Researcher: The target is a cupin from Pseudomonadota: MRKSIRSRTFLTGAAALTLLVTTSSPVLADDGAAVEVLRTEELPGIPGKEAVMLTVTYPPGGSSMPHRHDAHVFVYVLEGSVVMQVDGEEPVTLRRGQTFHEKPSDVHRRSANASGTEPAKFLVFIVKDKGAPVSRPAE

The starting antibody Fv, numbered sequentially along each chain, is: VH: QITLKESGPTLVKPTQTLTLTCTFSGFSLDSPFVKLSWIRQPPGKALEWLASIFSFDFKLYNPSLKSRLTVTKDTSKNQVVLTMTNMDPVDTATYYCARKGGFKSLYWGQGTLVTVSS VL: DIQMTQSPSSLSTSVGDRVTITCRASQDIITSLAWYQQKPGKAPKLLIYDASNLASGVASRFSGSGSGTDFTFTISSLQPEDVATYFCQQLSRMPATFGQGTKLEIK

Predicted starting complex, target first:
């Protein structure tokens, strides 16, 4: 029973409060990526390959676990800022309009929103073996 | 809101096959950056990782148990199924499924105790 | 497999005290180590990832440090709700292995 309802309506309230009590605990928002596949195309001039375009959105503080694509991957930042790092290289911070490239042998160690307060979004273009997964775990 | 729940038998006889289902909501295993893992904990003992499944059916198994484990998914039902063959009393444990998408959070089911005895 | 050895196995101390738990890996794991809290009858809760980073929603009194083989978990000022078992996990090499745990109690 909430006092914000100024009315002095009596309450059989034990049951009612209910519903939201455990749900009103500080539920942590997920910090993982939201991924939307925009297009997948076979590449007739390049046998055995296909291309995928997708977007990745990170909530504030969001990230992806270390992964690899076994493919050429091109990134274009649409909103906010992201940190990108492949193994053996220094991390870079990319802002809107900036790009990044991953080679088939690269392990993507860090992929994360650079902001703890604002979302980030980037376009990904992938040239990969037909039927191969978009990504797999680094280990 | 991300949730996971384990279901299946709580009592299994030695040599039988255990089948557990993890039913989840609030995420998709078709996302390329999501991992669902099976982890068990014998009473009073350390956790032991059993298996993980990723998008596109990429799977990893604990090498010591690999011959006994199979993980499959049913995307239409938001379920992942663990099968473990040739159960033994030493396999008595609480079995958990857990989901990770980014570095900062890890969501667990409540766990289900499986007792292996005659 | 990489073995994770925790110390101490149990600890009893007072509210407000600093608590320190250590975890040693049998091989170099760089910083690929997590710390968990588990209360009786509950699933574990992630506290620290990559040796020193707080997980989402975790109180700032929890911290972690170390690299290589020697790692430390600290509660700067013990609270009553911190009564639990704490354990580490290495994520450097498959299979990802866990420490045996440290039971923390209040005097």
């Amino acid at each position: 029973m909430r006092k914000s309802i100024r009315s002095r309506t009596f309450l059989t309230g034990a049951a009612a409060l209910t519903l939201l009590v455990t749900t009103s605990s500080p539920v942590l928002a997920d910090d993982g990526a939201a991924v939307e596949v925009l297009r997948t195309e076979e590449l007739p001039g390049i046998p055995g390959k296909e291309a995928v375009m997708l977007t990745v959105t990170y909530p504030p503080g969001g990230s992806s676990m270390p992964h690899r694509h076994d493919a050429h991957v091109f990134v274009y930042v649409l909103e906010g800022s992201v940190v990108m790092q492949v193994d053996g290289e220094e991390p870079v911070t990319l802002r809107r309009g900036q790009t990044f490239h991953e080679k088939p042998s690269d392990v993507h160690r860090r992929s994360a929103n650079a902001s703890g307060t604002e979302p980030a979004k980037f376009l990904v273009f992938i040239v990969k073996d037909k039927g191969a997964p978009v990504s797999r775990p680094a280990e | 809101q991300i949730t996971l729940k384990e279901s299946g038998p709580t009592l299994v006889k030695p040599t039988q096959t255990l089948t557990l289902t993890c039913t989840f909501s609030g995420f998709s295993l078709d996302s390329p950056f999501v991992k669902l893992s099976w982890i068990r904990q014998p009473p009073g003992k350390a956790l032991e990782w059993l298996a993980s499944i990723f998008s596109f059916d990429f799977k990893l198994y604990n090498p010591s148990l690999k011959s006994r484990l199979t993980v499959t998914k049913d995307t239409s039902k938001n379920q992942v199924v663990l099968t473990m063959t040739n159960m033994d009393p030493v396999d008595t444990a609480t079995y958990y499924c857990a989901r990770k998408g980014g570095f900062k959070s890890l969501y667990w089911g409540q766990g289900t105790l499986v007792t292996v005895s005659s | 497999d990489i073995q994770m050895t925790q110390s101490p196995s149990s600890l009893s101390t007072s509210v407000g005290d600093r608590v320190t738990i250590t975890c040693r890996a049998s091989q170099d794991i760089i910083t690929s180590l997590a710390w968990y809290q588990q209360k009786p009858g509950k699933a574990p809760k992630l506290l620290i990832y990559d040796a020193s980073n707080l997980a989402s929603g975790v109180a700032s009194r929890f911290s972690g440090s170390g690299s290589g083989t020697d790692f430390t978990f600290t509660i700067s000022s013990l609270q009553p709700e911190d009564v639990a078992t704490y354990f580490c996990q290495q994520l450097s090499r498959m299979p990802a292995t866990f420490g045996q745990g440290t039971k923390l109690e209040i005097k």

Modeller: All structures and effects discussed here are computed predictions, plausible but unverified by measurement.

Researcher: For the VL Ala96→Tyr variant, which way does binding move?

Modeller: Upward: predicted binding improves, and this becomes the working design. The alanine, in CDR-L3, has no lasting contact with the target, whereas tyrosine reaches target Glu139 and hydrogen-bonds to it. Either that bond or the ring's bulk could be responsible.

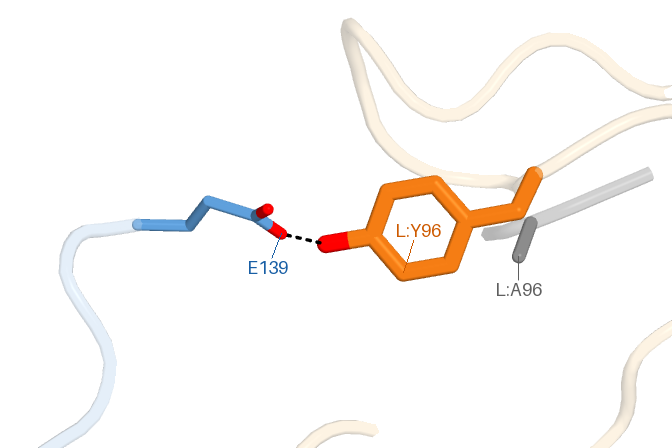
VL Ala96→Tyr beside target Glu139, with the old side chain gray, the new one orange and the target blue. Throughout, dashed lines are the polar contacts of just the one model drawn; the description keeps to bonds found in a majority of the models.

Researcher: Is there any binding benefit from VH Asp30→Tyr with VH Gly102→Tyr?

Modeller: None. The pair is a large predicted liability. VH Asp30 in CDR-H1 has no stable contact, while VH Gly102 in CDR-H3 grazes target Asp31, Gly32, Ser63 and Met65. The variant cannot be placed reliably. A ring may not fit where the glycine sits, though neither mutation is isolated.

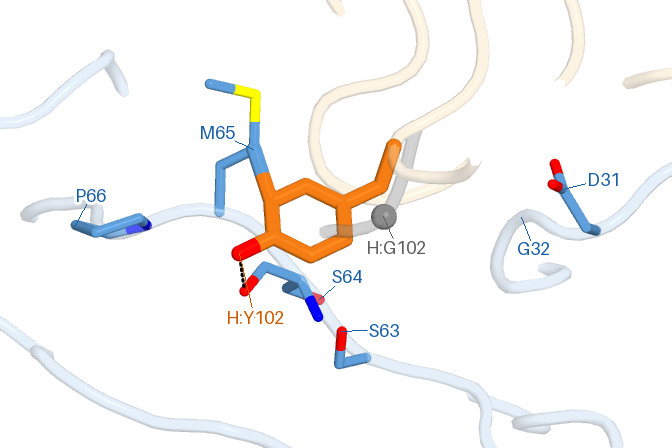
VH Gly102→Tyr among target Asp31, Gly32, Ser63 and Met65.

Researcher: Does VH Ser31→Thr make this a better binder?

Modeller: Yes, it is predicted to, and it is kept. Threonine adds a methyl group and a branch near the CDR-H1 backbone. Neither residue contacts the target steadily, so the contacts don't explain the gain.

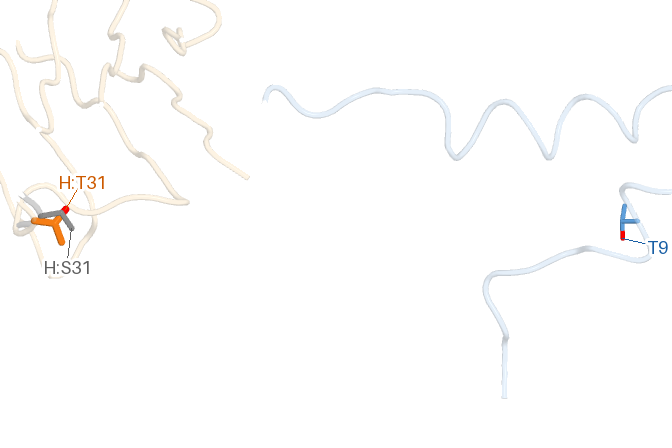
VH Ser31→Thr, shown with target Thr9.

Researcher: In which direction do VH Pro32→Glu and VH Phe58→Tyr take binding?

Modeller: Downward: modelled binding deteriorates, so the pair is dropped. The proline rests against target Val35 and Val134, while glutamate only skims target Ala33 to Val35. In CDR-H2, VH Tyr58 keeps phenylalanine's contacts with target Pro133, Arg136 and Pro137. CDR-H1 gains backbone hydrogen bonds, but VH Phe56, Ser105 and Tyr107 lose contacts, which may outweigh them.

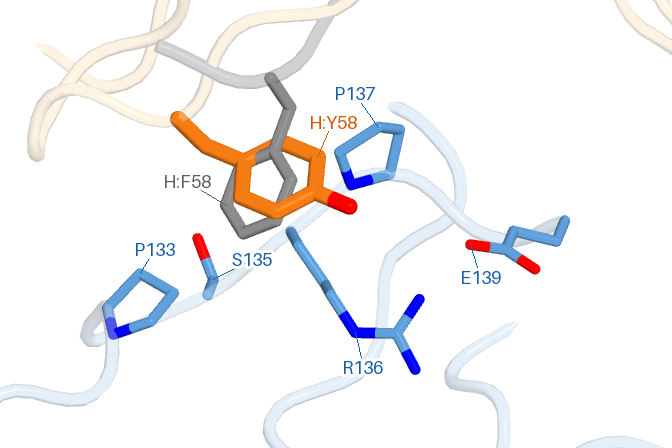
VH Phe58→Tyr beside target Pro133, Arg136 and Pro137.

Researcher: Any benefit from VH Pro32→Glu with VH Phe103→Leu?

Modeller: Yes, a predicted benefit, and both join the working design. In CDR-H3, leucine keeps the backbone hydrogen bonds to target Asp31 and Ser63 and the packing against Ser63 and Met65, exchanging Pro66 for Ser64. Glutamate gives up proline's packing and lies near the like-charged target Asp30, but VH Thr31 and Phe33 now pair backbone to backbone with target Val35 and Ala33. This variant alone cannot apportion the credit.

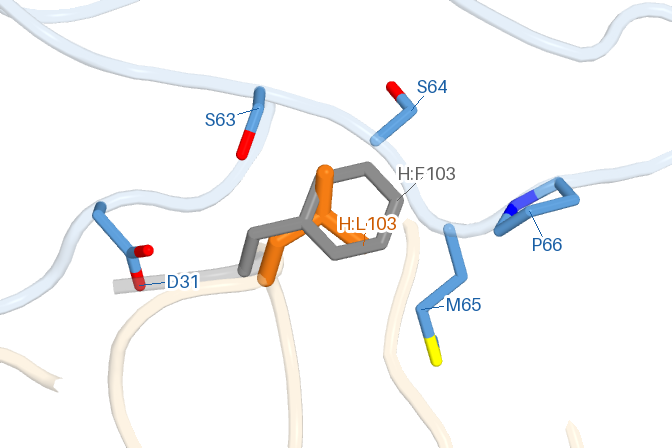
VH Phe103→Leu with target Asp31 and Ser63 to Pro66.

Researcher: Does VH Leu103→Tyr make it a better binder?

Modeller: No, a worse one by prediction, so leucine stays. Tyrosine retains leucine's contacts and adds hydrogen bonds to the backbone of target Ser64 and Ser111, so the contacts don't account for the decline. Burying a hydroxyl may cost more than those bonds repay.

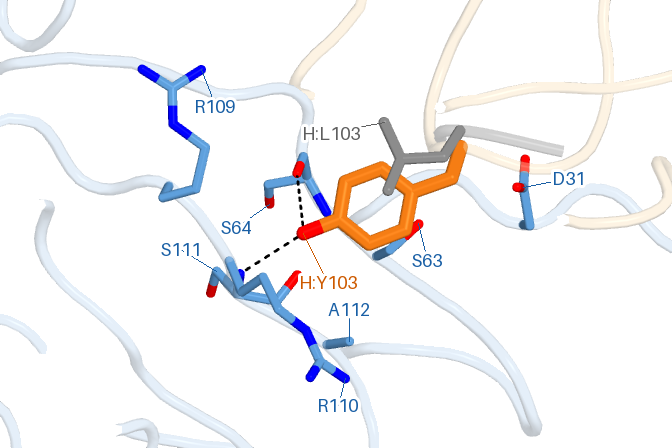
VH Leu103→Tyr with target Asp31, Ser63, Ser64 and Ser111.

Researcher: Which way does binding go with VH Glu32→Phe and VH Tyr107→Arg?

Modeller: Downward: it is expected to weaken, and neither is kept. Phenylalanine removes the negative charge near target Asp30 and leans on target Ala34. Arginine hydrogen-bonds to the target backbone at Leu28, where tyrosine uses Ala29. Nothing in these contacts clearly explains the loss.

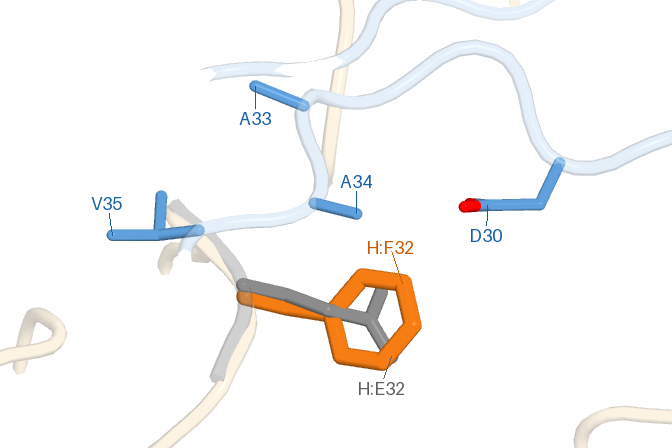
VH Glu32→Phe near target Asp30, Ala33, Ala34 and Val35.

Researcher: Does binding gain anything from VH Phe33→Glu with VH Leu60→Tyr?

Modeller: Nothing. Predicted binding is far worse. In the working design, VH Phe33 lies against target Ala33 and Val35, and VH Leu60 in CDR-H2 just brushes target Pro137. The variant has no dependable pose. Putting a charge against that nonpolar patch is a plausible cause, though the mutations aren't separated here.

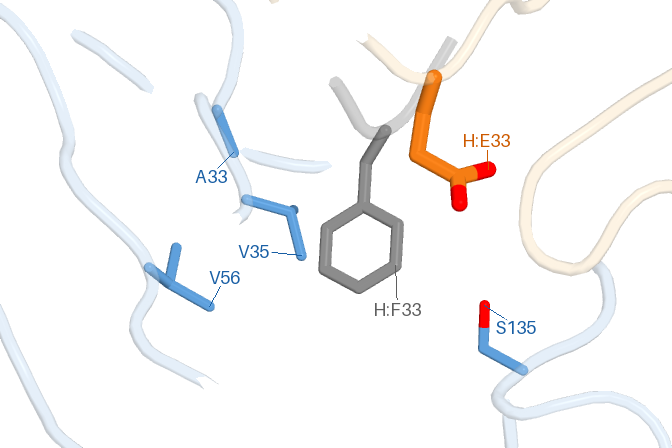
VH Phe33→Glu, laid onto the working design's pose, with target Ala33, Val35, Val56 and Ser135.

Researcher: Is the binder better with VH Gly102→Ala?

Modeller: No, it is predicted to be much worse, and glycine stays. The glycine backbone hydrogen-bonds to target Asp31, and with alanine no convincing binding arrangement emerges. Since a single methyl group does this, the loop probably needs either the close approach or the backbone angles that glycine allows.

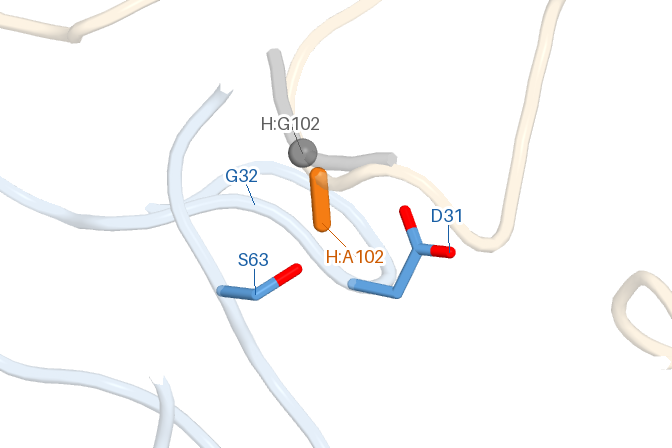
VH Gly102→Ala beside target Asp31, Gly32 and Ser63.

Researcher: For VH Glu32→Pro, what is the direction of any change?

Modeller: There is essentially no predicted change, so glutamate remains. Proline recovers its packing against target Val35 and Val134, and some contacts return elsewhere, but the backbone pairing of VH Thr31 and Phe33 disappears. The arrangements seem to balance. This also points to VH Phe103→Leu as the source of the earlier joint gain.

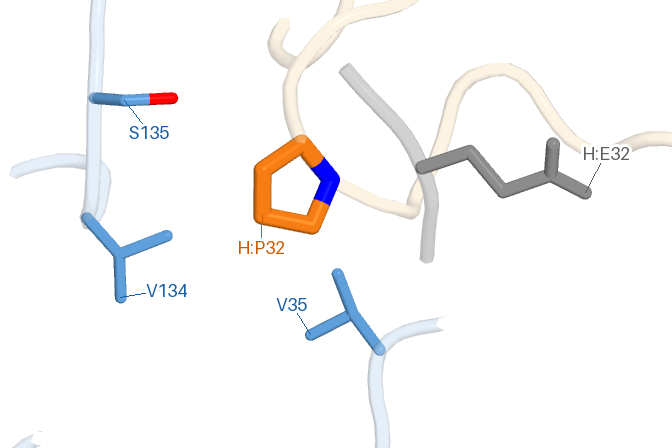
VH Glu32→Pro, with the old binder laid onto the new pose, near target Val35, Val134 and Ser135.

Researcher: Any binding benefit from VH Glu32→Ile with VH Lys100→Ile?

Modeller: None. They are a severe liability in the model. VH Ile32 trades proximity to target Asp30 for contact with target Ala33 and Ala34, while VH Phe33 loses its backbone bond. In CDR-H3, VH Ile100 touches target Met65 as lysine does. Losing a positive charge in a loop that meets aspartates might matter, but the contacts hardly explain so large a drop.

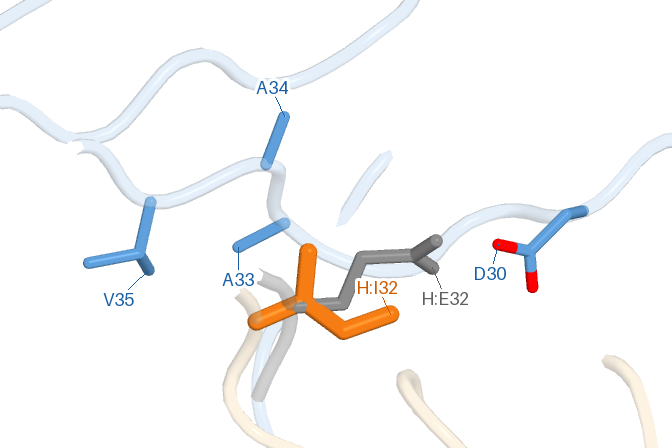
VH Glu32→Ile with target Asp30, Ala33, Ala34 and Val35.

Researcher: Do VH Phe56→Ser and VH Lys104→Gln make a better binder?

Modeller: No, a far worse one is predicted. VH Phe56 in CDR-H2 covers target Val134, and the VH Lys104 backbone in CDR-H3 bonds to target Asp31. The variant sits differently, with serine against target Pro60 and glutamine just reaching target Thr22. The ring, the charge or both presumably help hold the original pose.

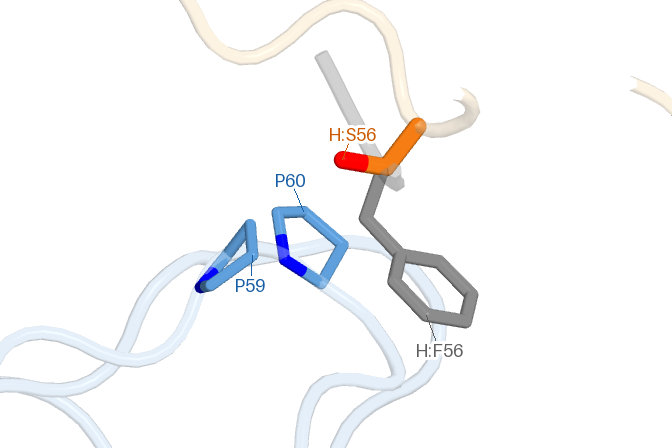
VH Phe56→Ser, with the old binder laid onto the new pose, beside target Pro59 and Pro60.

Researcher: Where does binding head with VH Val34→Trp and VH Leu103→Thr?

Modeller: Sharply downward, by prediction. VH Val34 in CDR-H1 lightly touches target Met65, and VH Leu103 fits against target Ser63 to Met65. The variant yields no trustworthy pose. Tryptophan may crowd the site, or the shorter, polar threonine may fill it poorly. The working design is unchanged.

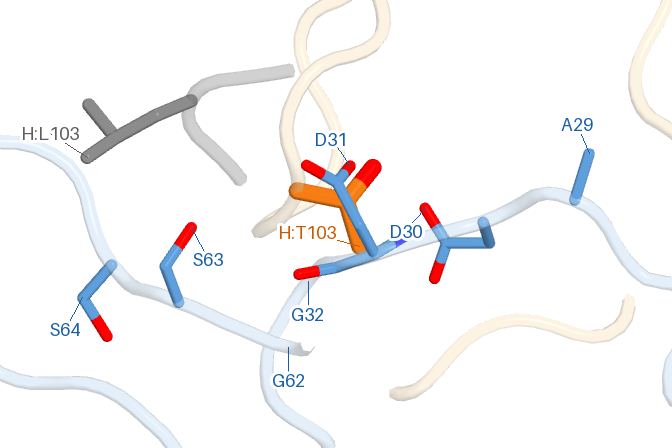
VH Leu103→Thr, laid onto the working design's pose, with target Asp31, Ser63 and Ser64.

Researcher: Is there a benefit from VH Phe58→Tyr with VH Leu60→Tyr?

Modeller: Yes, a computed benefit, and both are carried forward. VH Tyr58 keeps the contacts with target Pro133, Arg136 and Pro137, while VH Tyr60 settles against Pro137, which leucine scarcely reaches. VH Phe54 gains target Met65, His67 and Ser135, although VH Leu103 lets go of Met65. Aromatic rings stack well on proline, which may explain the gain, but neither mutation appears alone.

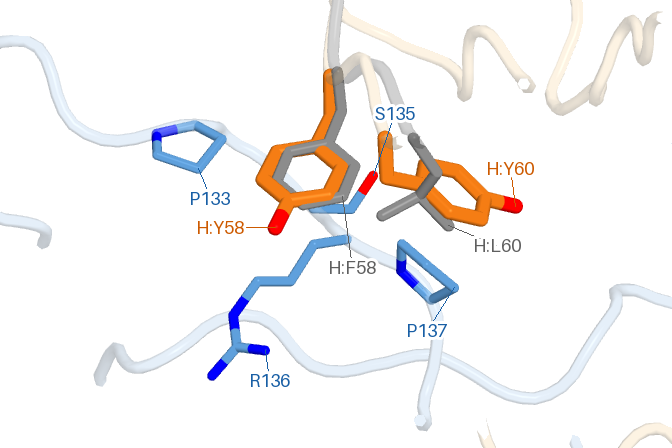
VH Phe58→Tyr and VH Leu60→Tyr with target Pro133, Ser135, Arg136 and Pro137.

Researcher: Does VH Thr31→Val with VH Phe33→Tyr improve the binder?

Modeller: No, predicted binding is worse. Valine lacks threonine's backbone bond to target Val35. Tyrosine keeps contact with target Ser64 and His67 and adds Val35 and His69, but loses the backbone bond to Ala33. VH Glu32 gains contacts as VH Phe56 and Tyr58 shed some. The new packing apparently fails to offset the losses across both loops.

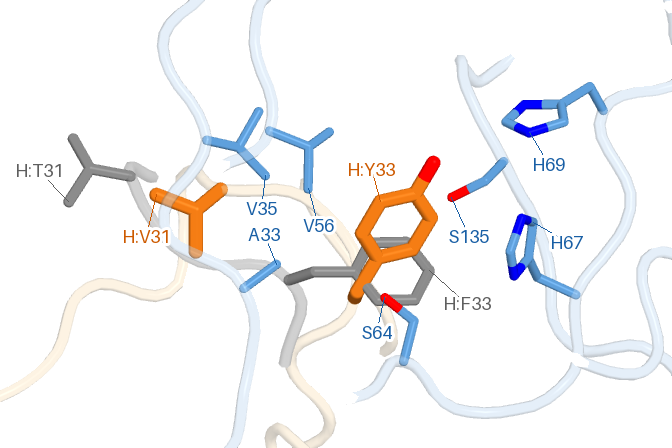
VH Phe33→Tyr and VH Thr31→Val among target Ala33, Val35, Ser64, His67 and His69.

Researcher: Which way do VH Leu103→Ser and VH Ser105→Asp shift binding?

Modeller: Downward: modelled binding deteriorates greatly. VH Ser103 keeps the backbone bonds and adds a hydrogen bond to target Ser63, but loses leucine's packing. VH Ser105 in CDR-H3 hydrogen-bonds to target Asp30 and Asp31; aspartate still contacts Asp31 but brings a negative charge close to both. Repulsion and lost packing could each contribute.

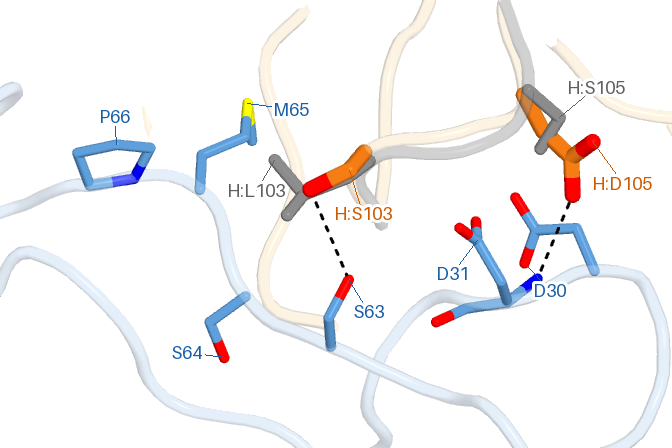
VH Leu103→Ser and VH Ser105→Asp with target Asp30, Asp31, Ser63 and Ser64.

Researcher: Any binding benefit from VL Tyr96→Phe?

Modeller: No benefit and no harm are predicted, so tyrosine stays. Phenylalanine loses the hydrogen bond to the target Glu139 backbone and makes no persistent contact, and VH Ser105 loses its bond to target Asp30. Tyrosine's advantage over alanine therefore probably owes more to the ring than to the hydroxyl.

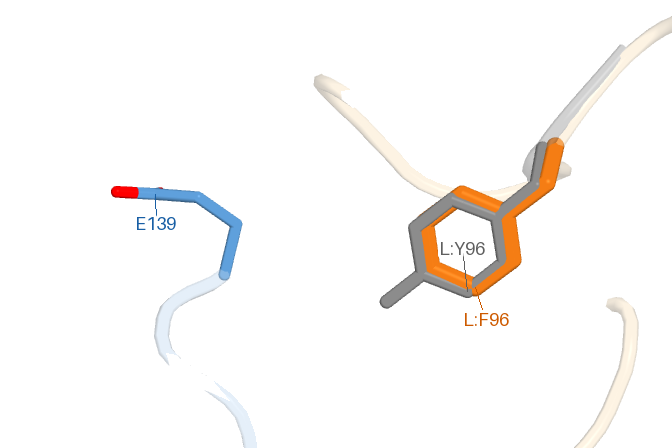
VL Tyr96→Phe beside target Glu139.

Researcher: Which design comes out best overall?

Modeller: The one combining VL Ala96→Tyr with VH Ser31→Thr, Pro32→Glu, Phe58→Tyr, Leu60→Tyr and Phe103→Leu. It is predicted to bind far better than the start, with a confidently modelled interface. Its sequence is: VH: QITLKESGPTLVKPTQTLTLTCTFSGFSLDTEFVKLSWIRQPPGKALEWLASIFSFDYKYYNPSLKSRLTVTKDTSKNQVVLTMTNMDPVDTATYYCARKGGLKSLYWGQGTLVTVSS VL: DIQMTQSPSSLSTSVGDRVTITCRASQDIITSLAWYQQKPGKAPKLLIYDASNLASGVASRFSGSGSGTDFTFTISSLQPEDVATYFCQQLSRMPYTFGQGTKLEIK

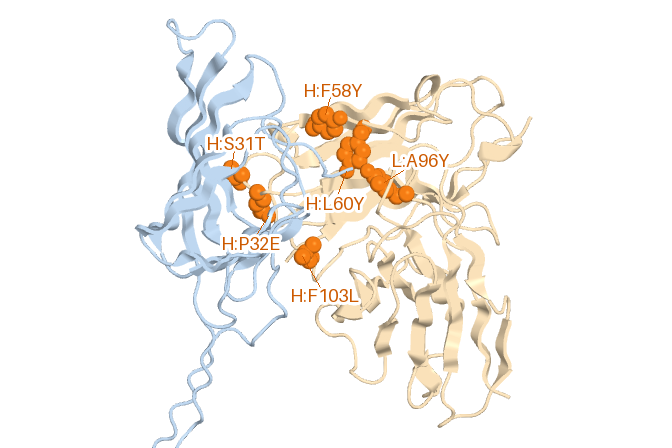
The whole final complex, with the target pale blue, the binder pale orange and side chains that differ from the start as orange spheres.

Researcher: What does this target want from a binder?

Modeller: The predictions favor a CDR-H3 that meets target Asp30 and Asp31 with positive or neutral polar residues: VH Arg99 for a salt bridge, and VH Lys104 and Ser105 for hydrogen bonds. They favor glycine at VH 102 and leucine over an aromatic at VH 103, against target Ser63 and Ser64, with VH Lys100 retained beside target Met65.

They also favor aromatic rings at VH 54, 56, 58 and 60 along the target loop from Pro133 to Pro137, and either tyrosine or phenylalanine at VL 96. In CDR-H1, VH Thr31 and Phe33 pair with the target backbone, while VH 32 accepts glutamate or proline in the setting where they are directly compared.

The clearest thing to avoid is a side chain at VH 102. Paired mutations argue, less directly, against acids at VH 33 or 105 and small polar residues at VH 56 or 103. Extra hydrogen bonds alone do not ensure better predicted binding, and context matters: VH Glu32 and Tyr58 fare worse when introduced together, yet both belong to the best design.